Student: The target is a bacterial cytoplasmic protein, possibly one domain of it: MFKDKTVAAEISALMLEIGAKLDNSVSLVQKSCDESELNTYRSAVGEIMGRMLIDIMNPIYKQHSELKPEQLS

The starting binder is a nanobody: EVQLLESGGGEVQPGGSLRLSCAASGFTDGISITSWYRQAPGKQREWVSTIGFFSVTDWAESVKGRFTISRDNAKNTLYLQMSSLRAEDTAVYYCAKKVFDATGGLVGMETYWGQGTLVTVKP

Folding the sequences together gives this model.
């Protein structure tokens, strides 16, 4: 995905930023809400992040493996 | 087959330190959220600390500043560094892993638990 490495790097950086913000939102719910609300929200976020990984990020890293961050291994 | 195996529990004096490990095996590459939980005798299981899907870390107020969660992806191992241990930290510590699973374009979360490792802080 994205032959242009500059575009690939920009979109990868965006996906990582969005992912960190979603992690922070799960942390908020963990601290502020009951287990039922947490489980529901965390599952929904997990599905969103999974689609980001499979449909966007992994195709980028297949073509530009040097862009893949260590923490996603 | 997927497995989580905790280790590093034991007896320690108040103010002491321990490092717990959770070795994961049989999991495929992907995004996961991994956590430590604990259960003291006669109490409900409580959340201790989490590394989120994108490696953002967080912790329960009761362990803030004393416990540090980390992950070594090359070894598929989750760690909990515990310091300044107190009697109230005595519990069985469990690791849990929620794994994103996408099969046939469908997305799901599976949760796996370890068997637990006992931490005893002597009075």
């Amino acid at each position: 995905m994205f032959k242009d490495k500059t575009v690939a790097a920009e979109i990868s950086a965006l996906m990582l930023e969005i992912g960190a913000k979603l992690d922070n939102s799960v942390s908020l719910v963990q601290k502020s809400c009951d287990e039922s609300e947490l489980n529901t929200y965390r599952s929904a976020v997990g599905e969103i992040m999974g689609r980001m990984l499979i449909d966007i990020m992994n195709p980028i890293y297949k073509q530009h493996s040097e862009l893949k961050p260590e923490q996603l291994s | 087959e997927v497995q989580l195996l905790e280790s590093g529990g034991g007896e320690v004096q108040p103010g002491g330190s321990l490092r717990l490990s959770c070795a994961a095996s049989g999991f495929t590459d992907g995004i996961s959220i991994t956590s430590w939980y604990r259960q003291a005798p006669g109490k409900q299981r409580e959340w201790v600390s989490t590394i989120g899907f994108f490696s953002v870390t967080d912790w329960a107020e009761s362990v803030k500043g004393r416990f540090t969660i980390s992950r070594d992806n090359a070894k598929n191992t989750l760690y909990l560094q515990m310091s300044s241990l107190r009697a109230e930290d005595t519990a069985v510590y469990y690791c849990a892993k929620k794994v994103f699973d996408a099969t046939g374009g469908l997305v799901g979360m599976e949760t796996y638990w370890g068997q637990g490792t006992l931490v005893t802080v002597k009075p």

Where does it sit?

Tutor: On a mostly helical surface, where the target offers hydrophobic L16, M49, L53 and M57, charged D23, K31 and R42, and a loop from E70 to S73. Structures and binding changes alike are computed predictions, not measurements. Numbering is sequential along each chain, without an antibody scheme.

Student: Is the binder predicted to bind better with F54->L?

Tutor: No, worse. In CDR2, F54 rests against target L16, G19, M49, M57 and L72, and its backbone hydrogen-bonds to target D23. Leucine gives no reliable placement, suggesting that hydrophobicity alone is insufficient. The start remains our reference, the best design so far.

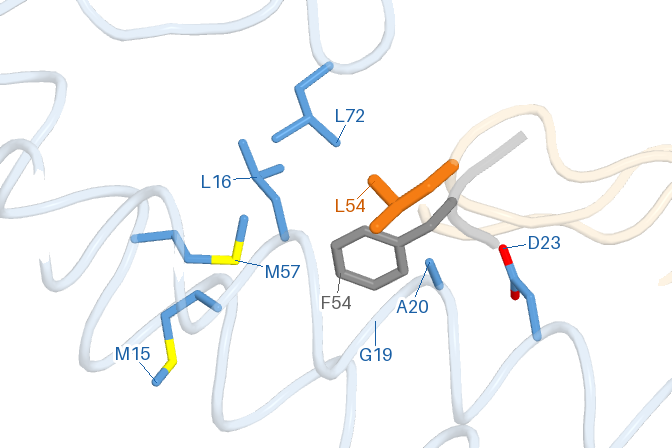
F54->L, with the old side chain gray, the new one orange, and target residues including L16, M57 and L72 blue. The close-ups each come from a single predicted structure, whose polar contacts are dashed; the description keeps to bonds found in a majority of the models.

Student: I'm tempted to drop F54->A. Would I miss a better binder?

Tutor: No, drop it; predicted binding declines. The mutant has no dependable pose, plausibly because a methyl group cannot span the patch the ring covers.

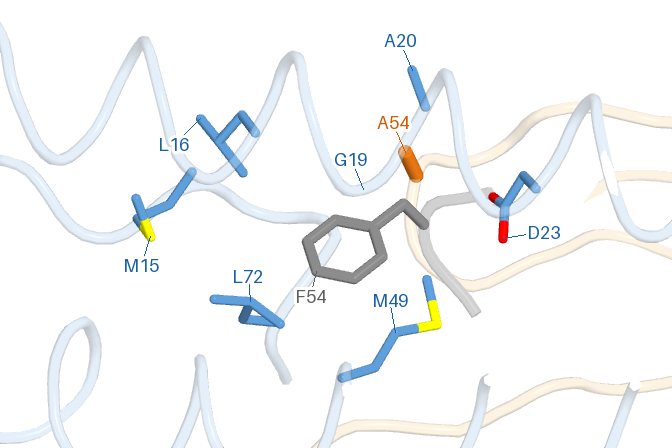
F54->A beside target L16, M49 and L72.

Student: What is the expected outcome of F53->K?

Tutor: Likely impaired relative to the reference. Binder F53 touches target M49 and bonds through its backbone to target D23. Lysine leaves the pose uncertain, perhaps because it brings charge to a hydrophobic surface.

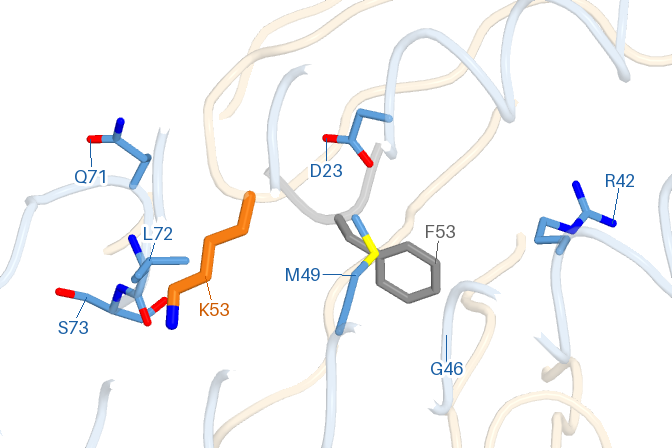
F53->K laid onto the earlier pose, near target D23, M49 and L72.

Student: Rate M109->Q: helps, hurts, or neutral?

Tutor: It helps, by prediction, and becomes the reference. In CDR3, methionine touches target G46, whereas glutamine contacts target S43 and hydrogen-bonds to it. An amide may suit that polar neighbor, though contacts also shift elsewhere, with binder F100 gaining target R42 and losing G50.

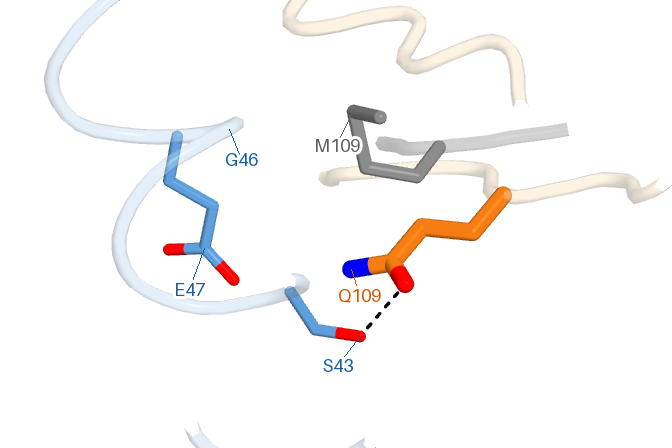
M109->Q beside target S43, G46 and E47.

Student: Does G52->P improve predicted binding?

Tutor: No, it worsens it. This CDR2 glycine only grazes target D23. Proline presses against that residue, while binder F53 loses target L53 and binder V56 loses target A20. Other contacts form, but the rigid ring may distort the loop.

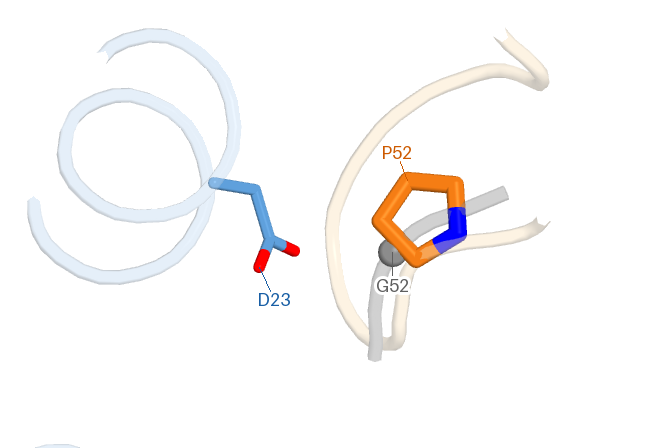
G52->P beside target D23.

Student: Would skipping F100->H mean missing a better binder?

Tutor: No, computed binding falls. In CDR3, F100 lies against target R42, S43 and G46. The smaller, more polar histidine holds no lasting contact, and the pose shifts, costing binder I31 its contacts with target M49 and G50.

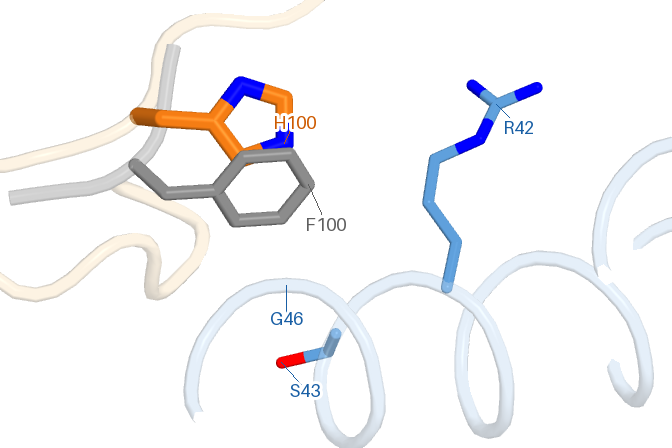
F100->H beside target R42, S43 and G46.

Student: Report the expected outcome of S55->G.

Tutor: Likely improved, so it is carried forward. Both residues make the same CDR2 backbone hydrogen bond to target D23. Binder V56 gains target N24, while some packing elsewhere is lost. Glycine may let the loop turn more comfortably, but the contacts alone don't settle it.

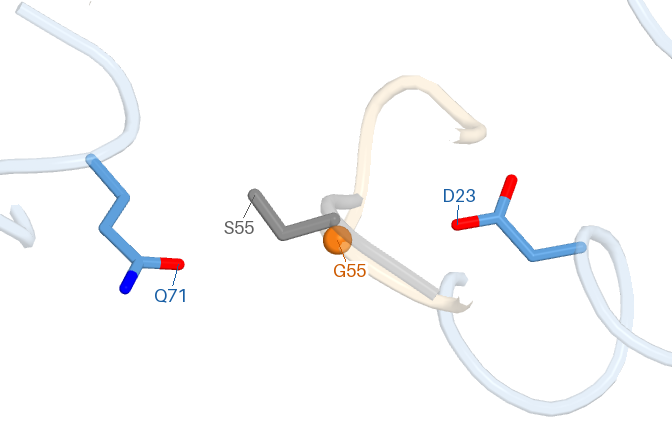
S55->G beside target D23 and Q71.

Student: How would you rate V56->R?

Tutor: It hurts predicted binding badly. Binder V56 sits against target A20, D23 and N24, with its backbone bonded to D23. Arginine yields no trustworthy pose. It is probably too long to fit, however attractive the nearby aspartate looks.

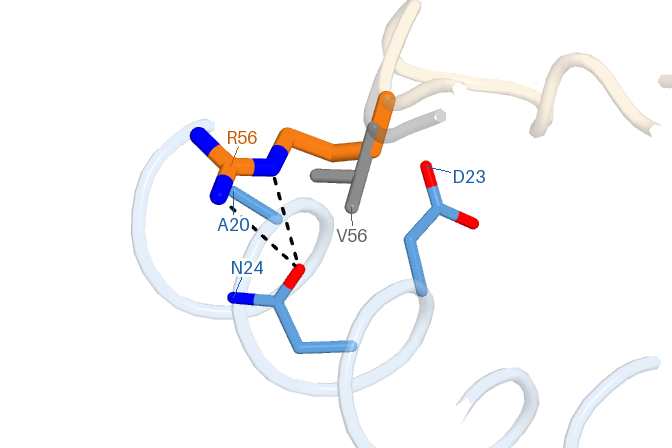
V56->R beside target A20, D23 and N24.

Student: Should the binder do better with G55->H?

Tutor: No, the prediction is worse. Histidine keeps the backbone bond to target D23, leans on target Q71 and hydrogen-bonds to its backbone. Those additions apparently fail to repay the loss of glycine's freedom.

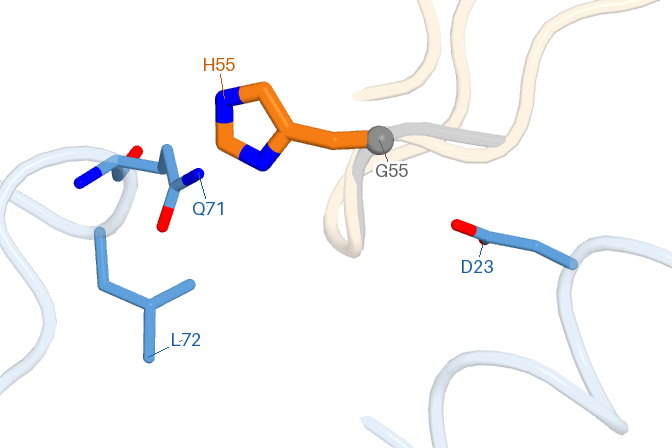
G55->H beside target D23, Q71 and L72.

Student: I'm tempted to leave out K98->T. Would that be a loss?

Tutor: Yes, keep it; it is predicted to bind better and becomes the reference. Both side chains touch target R42 from CDR3, but threonine is uncharged, which plausibly relieves repulsion. Binder I31 also regains target G50, and binder F53 regains target L53.

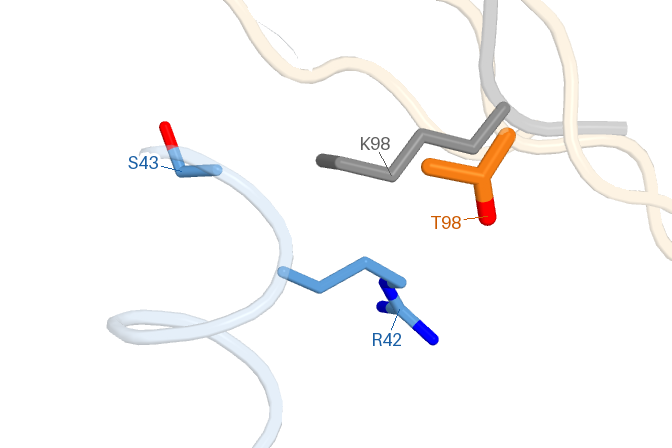
K98->T beside target R42 and S43.

Student: What should I expect from I31->T?

Tutor: Binding is likely much impaired. In CDR1, I31 covers target M49, G50 and L53. Threonine exchanges that packing for a hydrogen bond to the backbone of target L72, seemingly poor compensation for uncovering a hydrophobic patch.

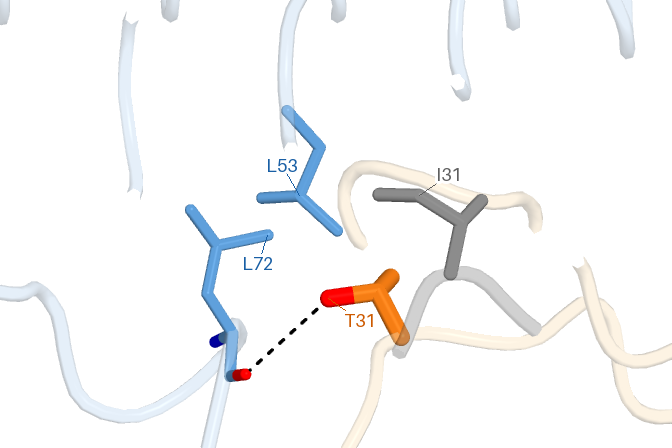
I31->T near target L53 and L72, with the old binder laid onto the new pose.

Student: Rate G55->R, V56->L and F100->M together.

Tutor: They hurt greatly in the prediction. In the reference, G55 and V56 hold target D23 through their backbones, and F100 meets target R42, S43 and G46. The mutant cannot be placed reliably. Crowding in CDR2 is plausible, but no single substitution can be blamed.

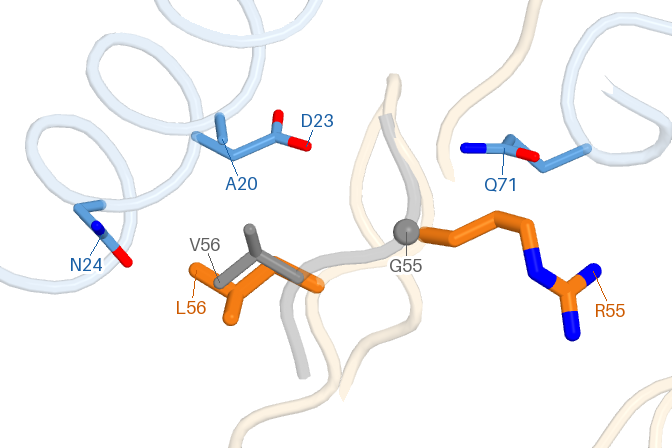
V56->L and G55->R beside target A20, D23, N24 and Q71.

Student: Is modelled binding better with W59->D?

Tutor: No, worse. Binder W59, in CDR2, only brushes target K31, and aspartate makes no consistent contact. So small an interface change doesn't explain the result.

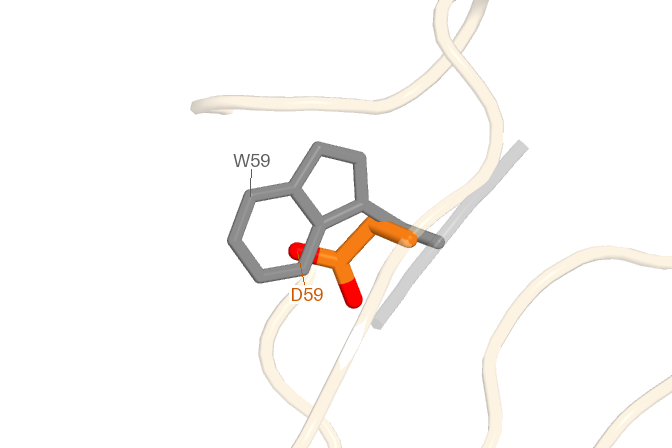
W59->D, with no target residue close enough to be drawn.

Student: Can I drop G52->S without missing an improvement?

Tutor: Yes, drop it; expected binding declines sharply. Glycine sits just within reach of target D23, and serine leaves no convincing pose. Together with proline's result, this suggests the loop needs glycine's small size or backbone angles.

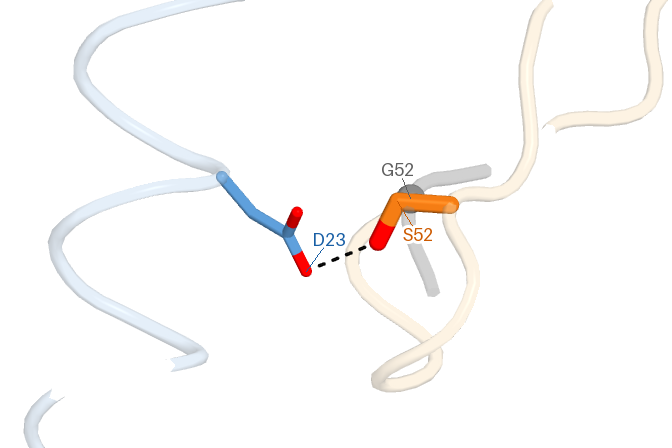
G52->S beside target D23.

Student: Report the expected outcome of F54->Y.

Tutor: Likely impaired. Tyrosine keeps all of phenylalanine's partners, including target L16, M49, M57 and L72, so the contacts offer no explanation. One possibility is the cost of burying a hydroxyl among nonpolar groups.

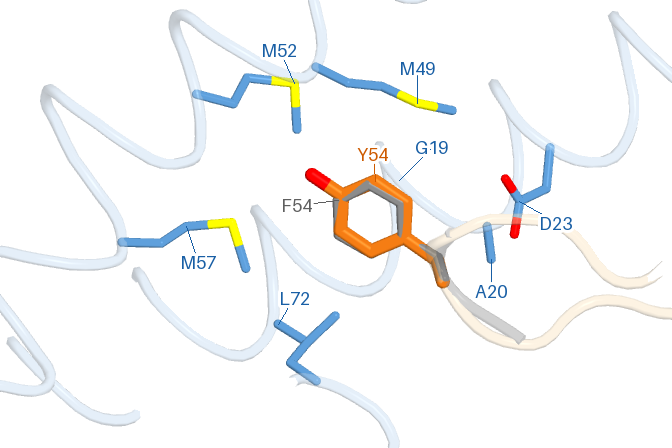
F54->Y beside target M49, M52, M57 and L72.

Student: Does G55->Q help, hurt, or change nothing?

Tutor: It is predicted to hurt. Like histidine, glutamine retains the bond to target D23 and adds packing and a hydrogen bond at target Q71. Meanwhile, binder framework residue R71 loses its own bond to that residue's backbone. Again, glycine seems worth more than a side chain's contacts.

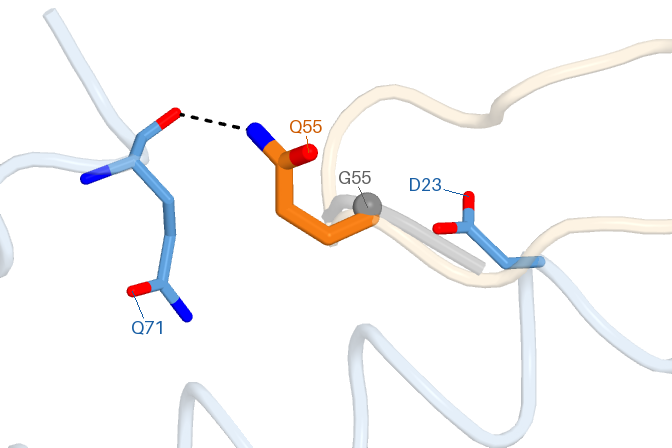
G55->Q beside target D23 and Q71.

Student: Does the binder bind better with F100->D, L106->V and Q109->M?

Tutor: Yes, by prediction, and all three CDR3 substitutions enter the reference. Aspartate gives up F100's contacts with target R42, S43 and G46, and binder position 106 has no persistent contact before or after. Glutamine's hydrogen bonds to target N39 and R42 disappear, while methionine lies against target S43 and G46 and bonds to S43 through its backbone.

This reverses the earlier favorable M109->Q, so the preference there may depend on its neighbors. None of the three can be credited alone.

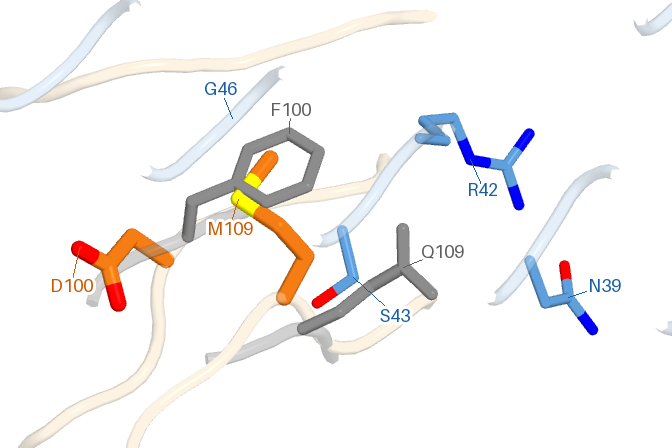
Q109->M and F100->D beside target N39, R42, S43 and G46.

Student: Would omitting V56->W cost me a better binder?

Tutor: No, predicted binding drops steeply. Valine fits against target A20 and D23, whereas tryptophan gives no credible placement. As with arginine, bulk may keep the binder's backbone from approaching target D23.

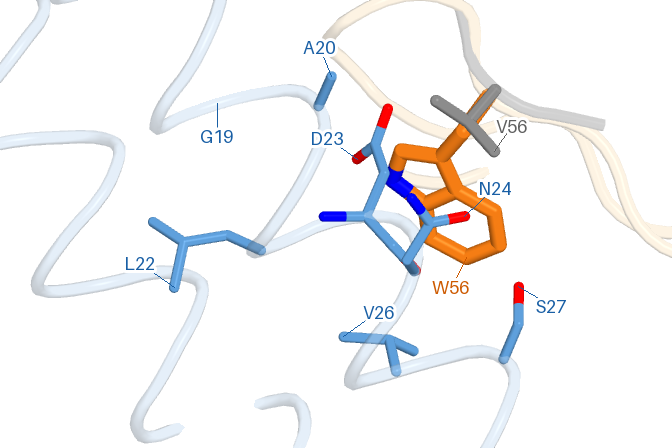
V56->W laid onto the earlier pose, near target A20, D23, N24 and S27.

Student: What is expected of I31->K, I33->Q and F54->W together?

Tutor: Likely severely impaired. At binder position 31, lysine keeps target L53 but loses M49 and G50. Also in CDR1, glutamine preserves I33's contact with target R42 and adds a hydrogen bond. Tryptophan retains most of F54's partners, while binder F53 moves from target L53 and L72 to R42, G46 and M49. Misplaced charge and extra bulk could both contribute, but their effects can't be separated.

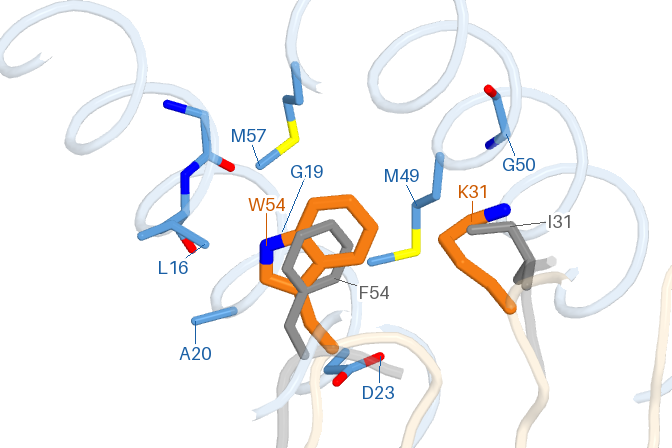
F54->W and I31->K beside target L16, D23, M49, G50 and M57.

Student: Which design is best overall?

Tutor: The one carrying S55->G, K98->T, F100->D and L106->V, with methionine restored at 109. It is predicted to bind far better than the start, and its interface is modelled with confidence.

Its sequence is: EVQLLESGGGEVQPGGSLRLSCAASGFTDGISITSWYRQAPGKQREWVSTIGFFGVTDWAESVKGRFTISRDNAKNTLYLQMSSLRAEDTAVYYCAKTVDDATGGVVGMETYWGQGTLVTVKP

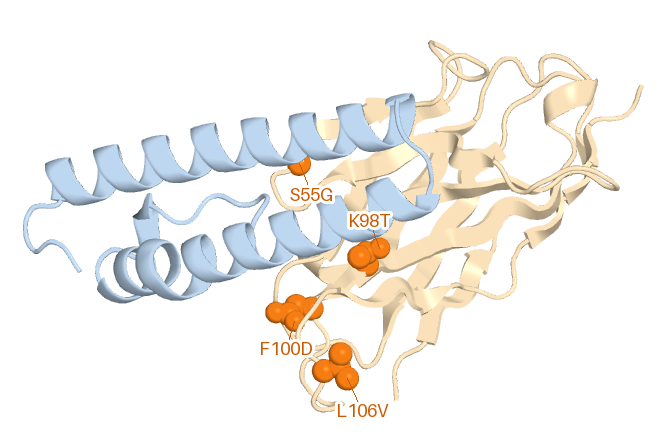
The whole final complex, with the target pale blue, the binder pale orange, and side chains differing from the start as orange spheres.

Student: What does this target want from a binder?

Tutor: The predictions favor a CDR2 whose backbone, from 53 to 56, hydrogen-bonds to target D23, with glycine at binder 52 and 55 and compact valine at 56. Beside it they favor hydrophobic cover: binder F54 on target L16, M49, M57 and L72, binder F53 on target L53 and L72, and binder I31 on target M49, G50 and L53.

Near target R42, they prefer neutral threonine to lysine at binder 98. Binder 109 can meet target S43 with glutamine or methionine, and 100 can do without its ring in at least one combination. At the edge, binder D58 and R45 form salt bridges with target K31 and E35, respectively, though no mutant tests them.

The predictions argue against bulk at binder 56, side chains at 52 or 55, polar groups at 31 or 53, and replacing F54 or W59. They favor preserving the close hydrophobic fit over adding hydrogen bonds at its expense.